The target is an E3 ubiquitin-protein ligase from Acanthomorphata, possibly a single domain of it.

Target sequence: MGHNGPHELLNSVHEYTWISEGSVVKITYVIPDGIQSVDHPAPGQPFTGGTFEAFLPDCAQTRRLLPRLREAFSRGHTFTVMGGKVKWDSIPHKTSLHGGKTTNGYPDSTYLNRLSTILTSLGIP

Starting nanobody, numbered sequentially along the chain: QVQLQESGGGLVQAGGSLRLSCAVSGITFSNLIMYWYRQAPGKQRELVAIISVSGIEIYADSAKGRFTISRDNTKNTVYLQMDNLKPEDTAVYYCNAEDGIRNYWGQGTQVTVSS

A model of the two together, with the target as the first chain:
């Protein structure tokens, strides 16, 4: 059970894992279907979960970010529910390895620093 | 088809205020994470503020206490209220939207703060 933000926490069982292959870390979030909590737009109504993947360069900065990202997920900052579906919320993720910022991918030279700044602002140093 | 149109920039004296707007069309606005970035001449584009899908506001250190991001989902518009402006705030300000798959940019609006 993750920590609730004001409106974002999912009360269903959640899974956060990551693997490193070559120079890339892949994060996988698994969010089962469930019932919206009091912190969501329609408490008591169902929502459809999903599996969500994101990518980071495998480097020391990323390795320091991974436990902070786990904490953000546990606190409910990563996803919210809109229209009965799970959506990304407060934490920017790279969902593509390529295409630059336009496709939520790389290169994006400021991304890891931006991510650290956001996590610190959310109280996760 | 997706369009982000910034407005509200201009020339302002130090200590003054401006309110930027970004109108979004061609996509479901309430599903978007909305960002303000800025870029001064010769510098990299830097984050100013974020407002999440659920309305959580996040600010860069340079903006805390002076800038306020907000959104109006009925008008498909995100705002940046900028108070106590400084010459260092002079930049082109960009609206940026993210839906988890794609990222969209506006054309930018110039903010110039004179001393």
């Amino acid at each position: 059970m993750g920590h609730n933000g004001p409106h974002e926490l999912l009360n269903s069982v959640h899974e956060y894992t990551w693997i490193s292959e070559g120079s890339v870390v892949k994060i996988t979030y698994v969010i089962p279907d469930g019932i919206q909590s009091v912190d969501h737009p329609a408490p008591g109504q169902p929502f459809t979960g999903g599996t969500f993947e994101a990518f980071l360069p495998d480097c020391a900065q990323t390795r320091r970010l991974l436990p902070r990202l786990r904490e953000a997920f546990s606190r409910g900052h990563t996803f919210t529910v809109m229209g009965g579906k799970v959506k990304w919320d407060s934490i920017p993720h790279k969902t593509s390895l390529h295409g630059g910022k336009t496709t939520n991918g790389y290169p994006d030279s400021t991304y890891l620093n931006r991510l650290s700044t956001i996590l610190t602002s959310l109280g996760i140093p | 088809q997706v369009q982000l149109q910034e407005s509200g920039g201009g020339l302002v004296q130090a200590g003054g205020s401006l309110r930027l707007s970004c109108a979004v069309s061609g996509i479901t606005f309430s599903n978007l994470i909305m960002y303000w970035y800025r870029q001064a001449p010769g510098k990299q584009r830097e984050l100013v503020a974020i407002i999440s899908v659920s309305g959580i506001e996040i600010y860069a250190d340079s903006a805390k206490g002076r800038f306020t991001i907000s959104r109006d989902n009925t008008k498909n518009t995100v705002y940046l209220q900028m108070d106590n402006l400084k010459p260092e705030d002079t930049a082109v300000y960009y609206c940026n939207a993210e839906d988890g798959i794609r990222n969209y940019w506006g054309q930018g609006t110039q903010v110039t703060v004179s001393s």

Every structure and binding outcome described here is computed, and none has been measured.

The first step, N31D, changes a CDR1 asparagine that only grazes the target's M82 and K87. Set against the starting design, the variant is predicted to bind better, and it becomes the incumbent. D31 forms a salt bridge with K87, so the gain probably comes from turning a marginal contact into a charge pair.

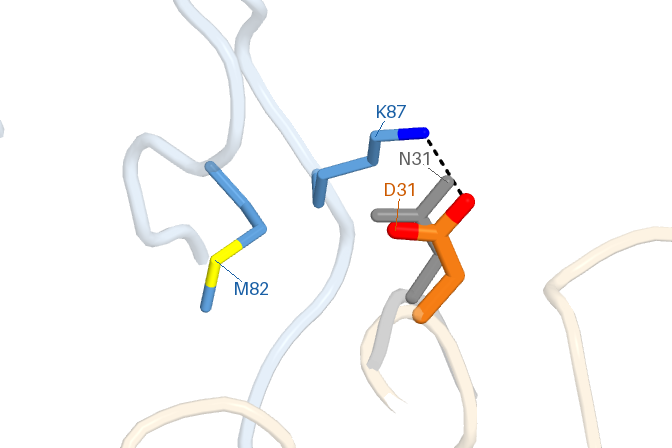
N31D beside the target's M82 and K87, with the old side chain in gray, the new one in orange and target residues in blue. Dashes in these pictures mark polar contacts in a single prediction; a bond that most other predictions lack is treated as absent in the text.

V53L lengthens a CDR2 valine that rests on the target's strand residues T80 and M82 and makes a backbone hydrogen bond to its D89. Following this edit, the binder is expected to bind about as tightly as the incumbent, which stays. Leucine keeps those contacts and reaches K87. The binder also gains contacts through I56 and Y59, while its S54 leaves the target's T80, with no evident net benefit.

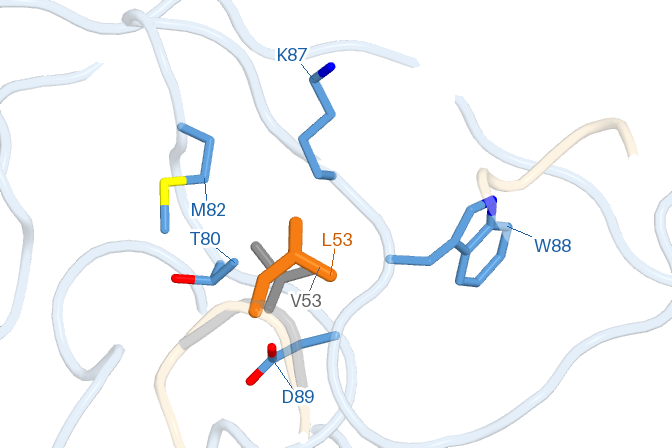
V53L with the target's T80, M82, K87, W88 and D89.

G55L+N103R alters a CDR2 glycine with no stable contact and a CDR3 asparagine that lies against the target's K101 and T102, pairing backbones with the latter. With this pair, predicted binding suffers. L55 still finds no partner. R103 keeps the backbone bond but trades the old packing for the target's N104 and brings positive charge near its R114. Repulsion is a plausible cause, though the glycine edit may contribute.

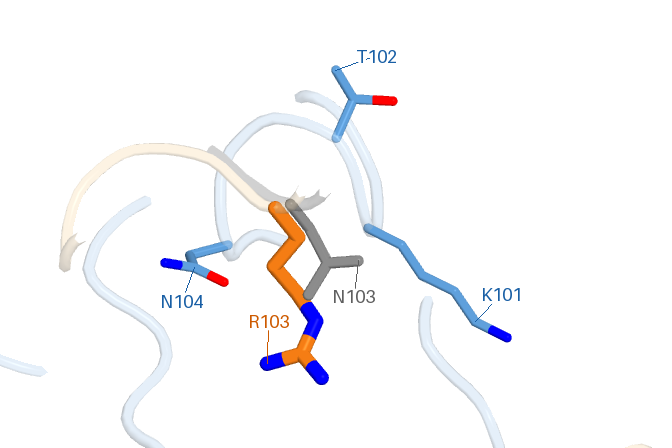
N103R with the target's K101, T102 and N104.

I33F puts an aromatic ring in place of a CDR1 isoleucine that sits against the target's loop residue D89. Our model suggests that the edit greatly hinders recognition. No reliable binding arrangement emerges, so there are no new contacts to inspect. A broad, rigid ring may fit poorly against this loop.

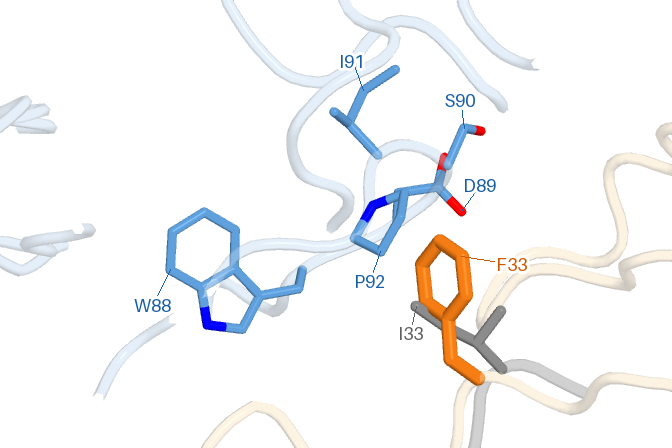
I33F with the target's W88 through P92.

I33W+Y35H+N103S changes the same isoleucine, a CDR1 tyrosine that brushes the target's P92, and the asparagine beside its K101 and T102. Predicted affinity after these edits stands far below the incumbent's, and the complex is uncertain. Tryptophan may share the difficulty of phenylalanine, but the three effects cannot be separated.

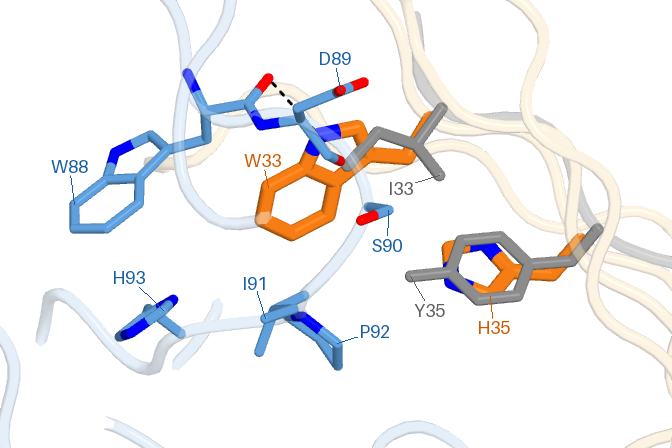
I33W and Y35H with the target's W88 through H93.

E98K reverses the charge of a CDR3 glutamate that lies against the target's N104. Set against the incumbent, the variant is predicted to be far inferior, with no trustworthy placement on the target. The target's K101 and R114 are in the vicinity, so a lysine probably meets repulsion where an acid was welcome.

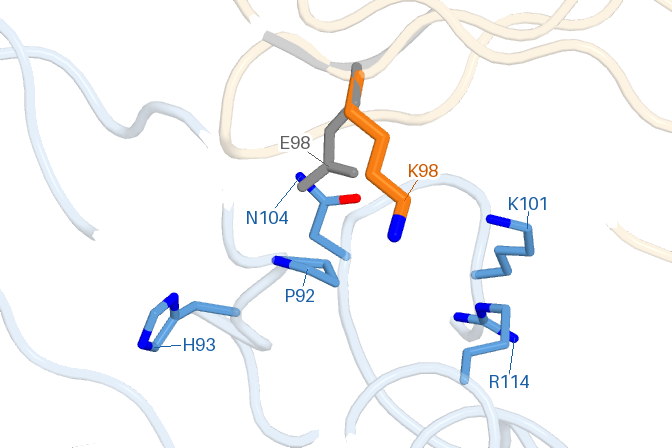
E98K, overlaid on the incumbent's pose, with the target's K101, N104 and R114.

S52R replaces a CDR2 serine that hydrogen-bonds to the target's D89 and nestles against D89 and S90. Following this edit, the binder is expected to bind much less tightly, and its position becomes unresolved. Although arginine complements aspartate in charge, it probably cannot fit where a small hydroxyl makes so close a contact.

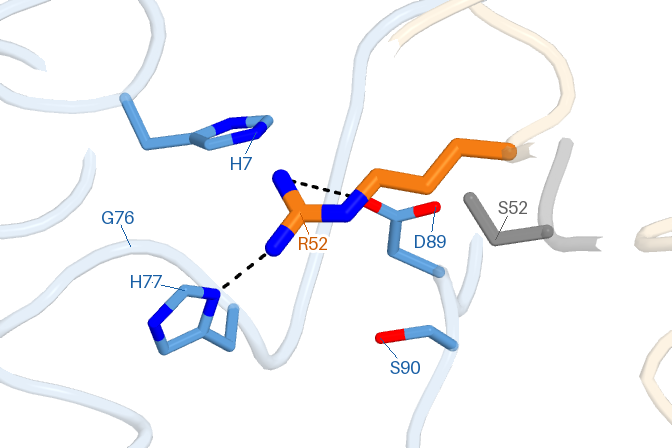
S52R with the target's H77, D89 and S90.

S30H+S54H+G55S changes a CDR1 serine at the fringe of the target's M82, the uninvolved G55, and the CDR2 serine S54, which touches the target's T80 and bonds to its D89 through both backbone and side chain. Here predicted binding suffers severely, leaving no dependable complex. S54 has the most to lose, making its replacement the likeliest cause, although this is not isolated.

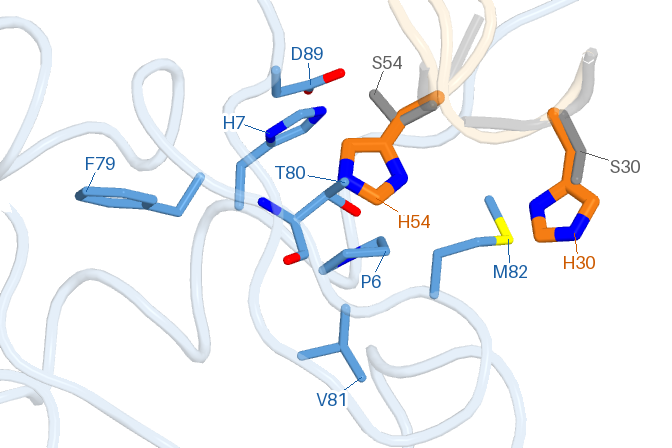
S54H and S30H, overlaid on the incumbent's pose, with the target's T80, M82 and D89.

I33D+G55R introduces charges at the isoleucine next to the target's D89 and at the glycine that has no steady partner. Our model suggests that the pair strongly hinders recognition, and it cannot place the binder with confidence. An acid facing D89 would be expected to repel it, while the part played by R55 is unknown.

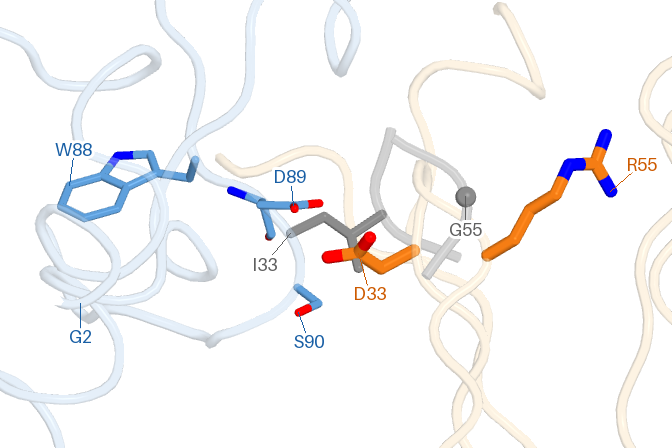
I33D and G55R with the target's W88, D89 and S90.

S54G+G100D+I101F removes the hydroxyl that bonds to the target's D89 and edits two CDR3 residues. G100 makes a backbone hydrogen bond to the target's T95, and I101 skims T95 and T102 through N104. Computed affinity afterwards stands far below the incumbent's, without a credible binding geometry. Losing the hydroxyl could explain this, but either CDR3 edit might share responsibility.

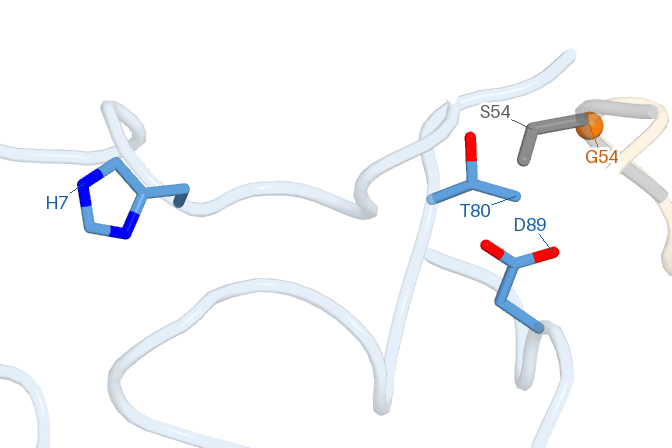
S54G with the target's H7, T80 and D89.

S54V+N103Y alters both the serine bonded to the target's D89 and the asparagine against its K101 and T102. Set against the incumbent, this variant is predicted to bind far worse and has no well-defined pose. Valine cannot supply the serine's side-chain hydrogen bond, and tyrosine may crowd the target's loop. Either could account for the loss.

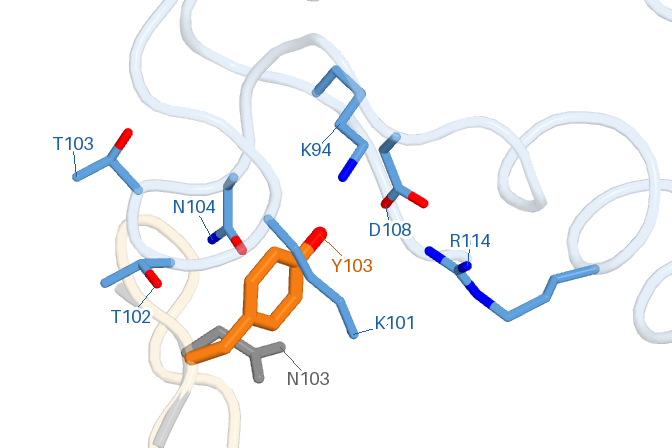
N103Y, overlaid on the incumbent's pose, with the target's K101 through N104 and R114.

V53L+E98D+I101V revisits the valine on the target's T80 and M82, and shortens both the glutamate against its N104 and the lightly engaged CDR3 isoleucine. Following these edits, the binder is expected to bind more tightly, and all three pass into the new incumbent. L53 lies on the target's T80 and K87, D98 hydrogen-bonds to N104, and V101 remains peripheral.

Elsewhere, the binder's I56 meets the target's S90, Y59 bonds to S121 and N103 to K101, while the contacts of S54 with T80 and G100 with T95 lapse or weaken. Since V53L alone made little difference, the CDR3 edits probably matter, perhaps by seating the shorter acid better.

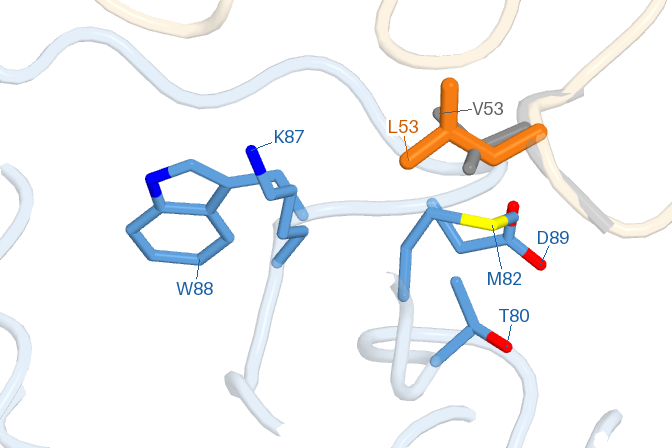
V53L with the target's T80, M82, K87, W88 and D89.

I33V+L53D+G100Y trims the isoleucine at the target's D89, puts an acid in place of the leucine on its T80 and K87, and enlarges a glycine that now only skims its W88, T95 and N104. With this combination, predicted binding suffers badly and no convincing complex forms. Exchanging nonpolar packing for an acid near D89 is one possible reason, and crowding by the tyrosine is another.

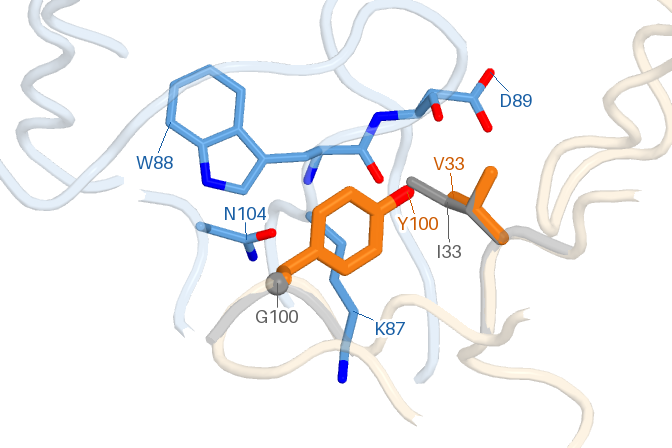
G100Y and I33V, overlaid on the incumbent's pose, with the target's K87, W88, D89 and N104.

I33R+G100D places charges at the same isoleucine beside the target's D89 and the same lightly engaged glycine. Our model suggests that the pair enhances recognition, and it is carried forward in the incumbent. R33 hydrogen-bonds to the backbone of the target's D89 and lies along P92, while D100 rests on W88 and restores the backbone bond to T95. These gains apparently outweigh lost contacts from the binder's Y37, Y59 and D98.

Neither edit can be credited alone. Still, arginine's flexible stem and hydrogen-bonding tip may suit this loop better than a ring does, and G100D was evidently no fixed obstacle in the earlier combination.

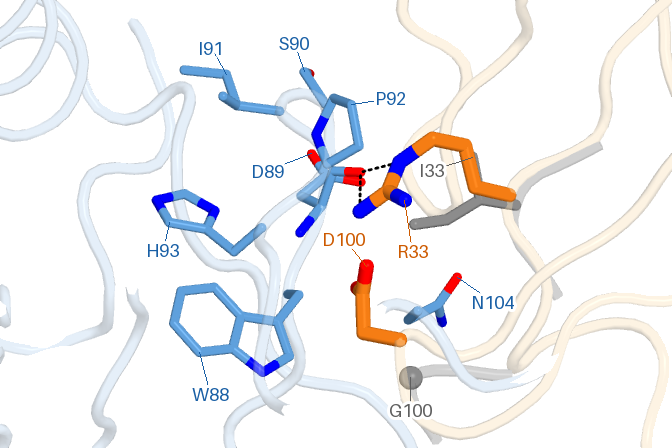
G100D and I33R with the target's W88 through H93 and N104.

I58R changes a CDR2 isoleucine that packs against I118 and L122 on a target helix. Predicted affinity after the edit stands far below the incumbent's, and the binder has no reliable placement. A long, charged side chain is probably a poor match for this hydrophobic patch, where burying it would cost its contact with water.

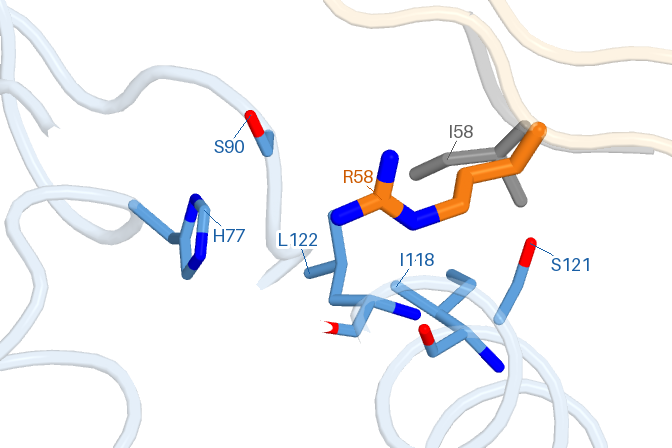
I58R, overlaid on the incumbent's pose, with the target's I118, S121 and L122.

S30T+L53A edits the serine at the edge of the target's M82 and shrinks the leucine, which now covers its T80, M82 and K87 and keeps a backbone bond to D89. Set against the incumbent, the variant is predicted to be inferior. T30 remains marginal, A53 only grazes K87 and D89, and the binder's D100 loses its bond to the target's T95. Its Y37, Y59 and D98 regain contacts, but apparently cannot make up for the missing nonpolar cover on the strands.

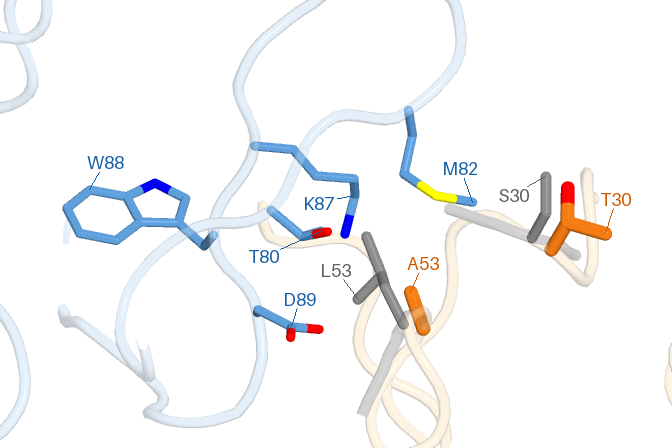
L53A and S30T with the target's T80, M82, K87, W88 and D89.

R33K keeps the positive charge of the arginine that bonds to the target's D89 backbone and lies along its P92. Following this edit, the binder is expected to bind less tightly. Lysine bonds to the backbone of W88 instead and rests on W88 and D89. The binder's Y37, L47 and D98 gain contacts, but its D31 salt bridge and D100 backbone bond are lost. Charge alone seems insufficient, and arginine's reach and flat tip may help align the neighbouring loops.

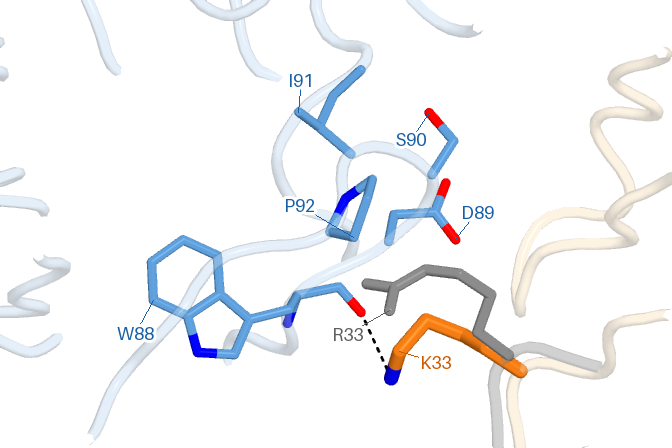
R33K with the target's W88 through P92.

D31Y replaces the aspartate that forms a salt bridge with the target's K87. In this case predicted binding is essentially unaffected, and the incumbent keeps D31. The tyrosine lies across the target's M82 and K87, so packing can apparently substitute for the charge pair.

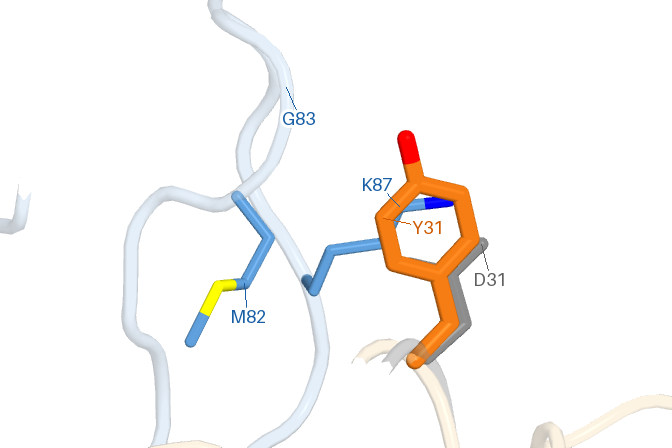
D31Y with the target's M82, G83 and K87.

D98A removes an acid that by now makes only faint contact with the target's N104. Our model suggests that the edit greatly hinders recognition. A98 has no stable partner, the binder's R33 shifts from the target's P92 toward W88 and D89, its D31 loses the salt bridge, and its S52 no longer packs against D89. The faint direct contact does not explain so large a loss. The acid may support the loop arrangement or complement nearby positive charge.

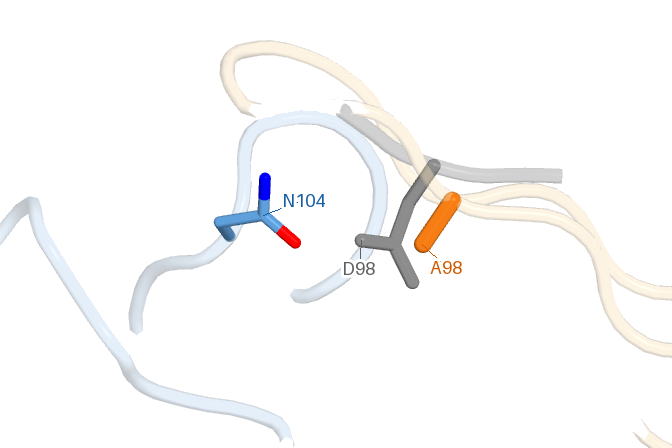
D98A with the target's N104.

The best design overall carries N31D+I33R+V53L+E98D+G100D+I101V. It is predicted to bind far better than the starting nanobody, with a confidently modelled interface.

Final sequence: QVQLQESGGGLVQAGGSLRLSCAVSGITFSDLRMYWYRQAPGKQRELVAIISLSGIEIYADSAKGRFTISRDNTKNTVYLQMDNLKPEDTAVYYCNADDDVRNYWGQGTQVTVSS

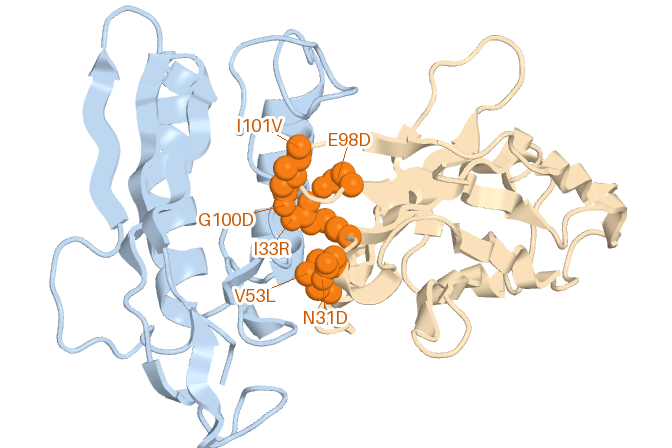
The final complex, with the target in pale blue, the binder in pale orange and side chains that differ from the start as orange spheres.

The predictions favor a binder organized around the target's D89. Small hydroxyl side chains at binder positions 52 and 54 hydrogen-bond to it, and every variant replacing either fares much worse, although only position 52 is edited alone. Arginine is the preferred residue at 33, reaching the D89 backbone and P92. On either side, the models favor nonpolar packing: leucine or valine at 53 over the target's T80 and M82, and isoleucine at 58 against its I118 and L122, with the binder's untested I50 also on I118. Position 31 can engage the target's K87 with either aspartate or tyrosine.

In CDR3, the predictions favor an acid at 98, however slight its visible contact. They are also consistent with aspartate at 100 against the target's W88, and asparagine at 103 beside its T102. They disfavor phenylalanine or lysine at 33, arginine at 52 or 58, and lysine or alanine at 98. With less certainty, because the edits come in combination, they also argue against an acid at 33 or 53, alanine at 53, and positive charge at 103 near the target's R114.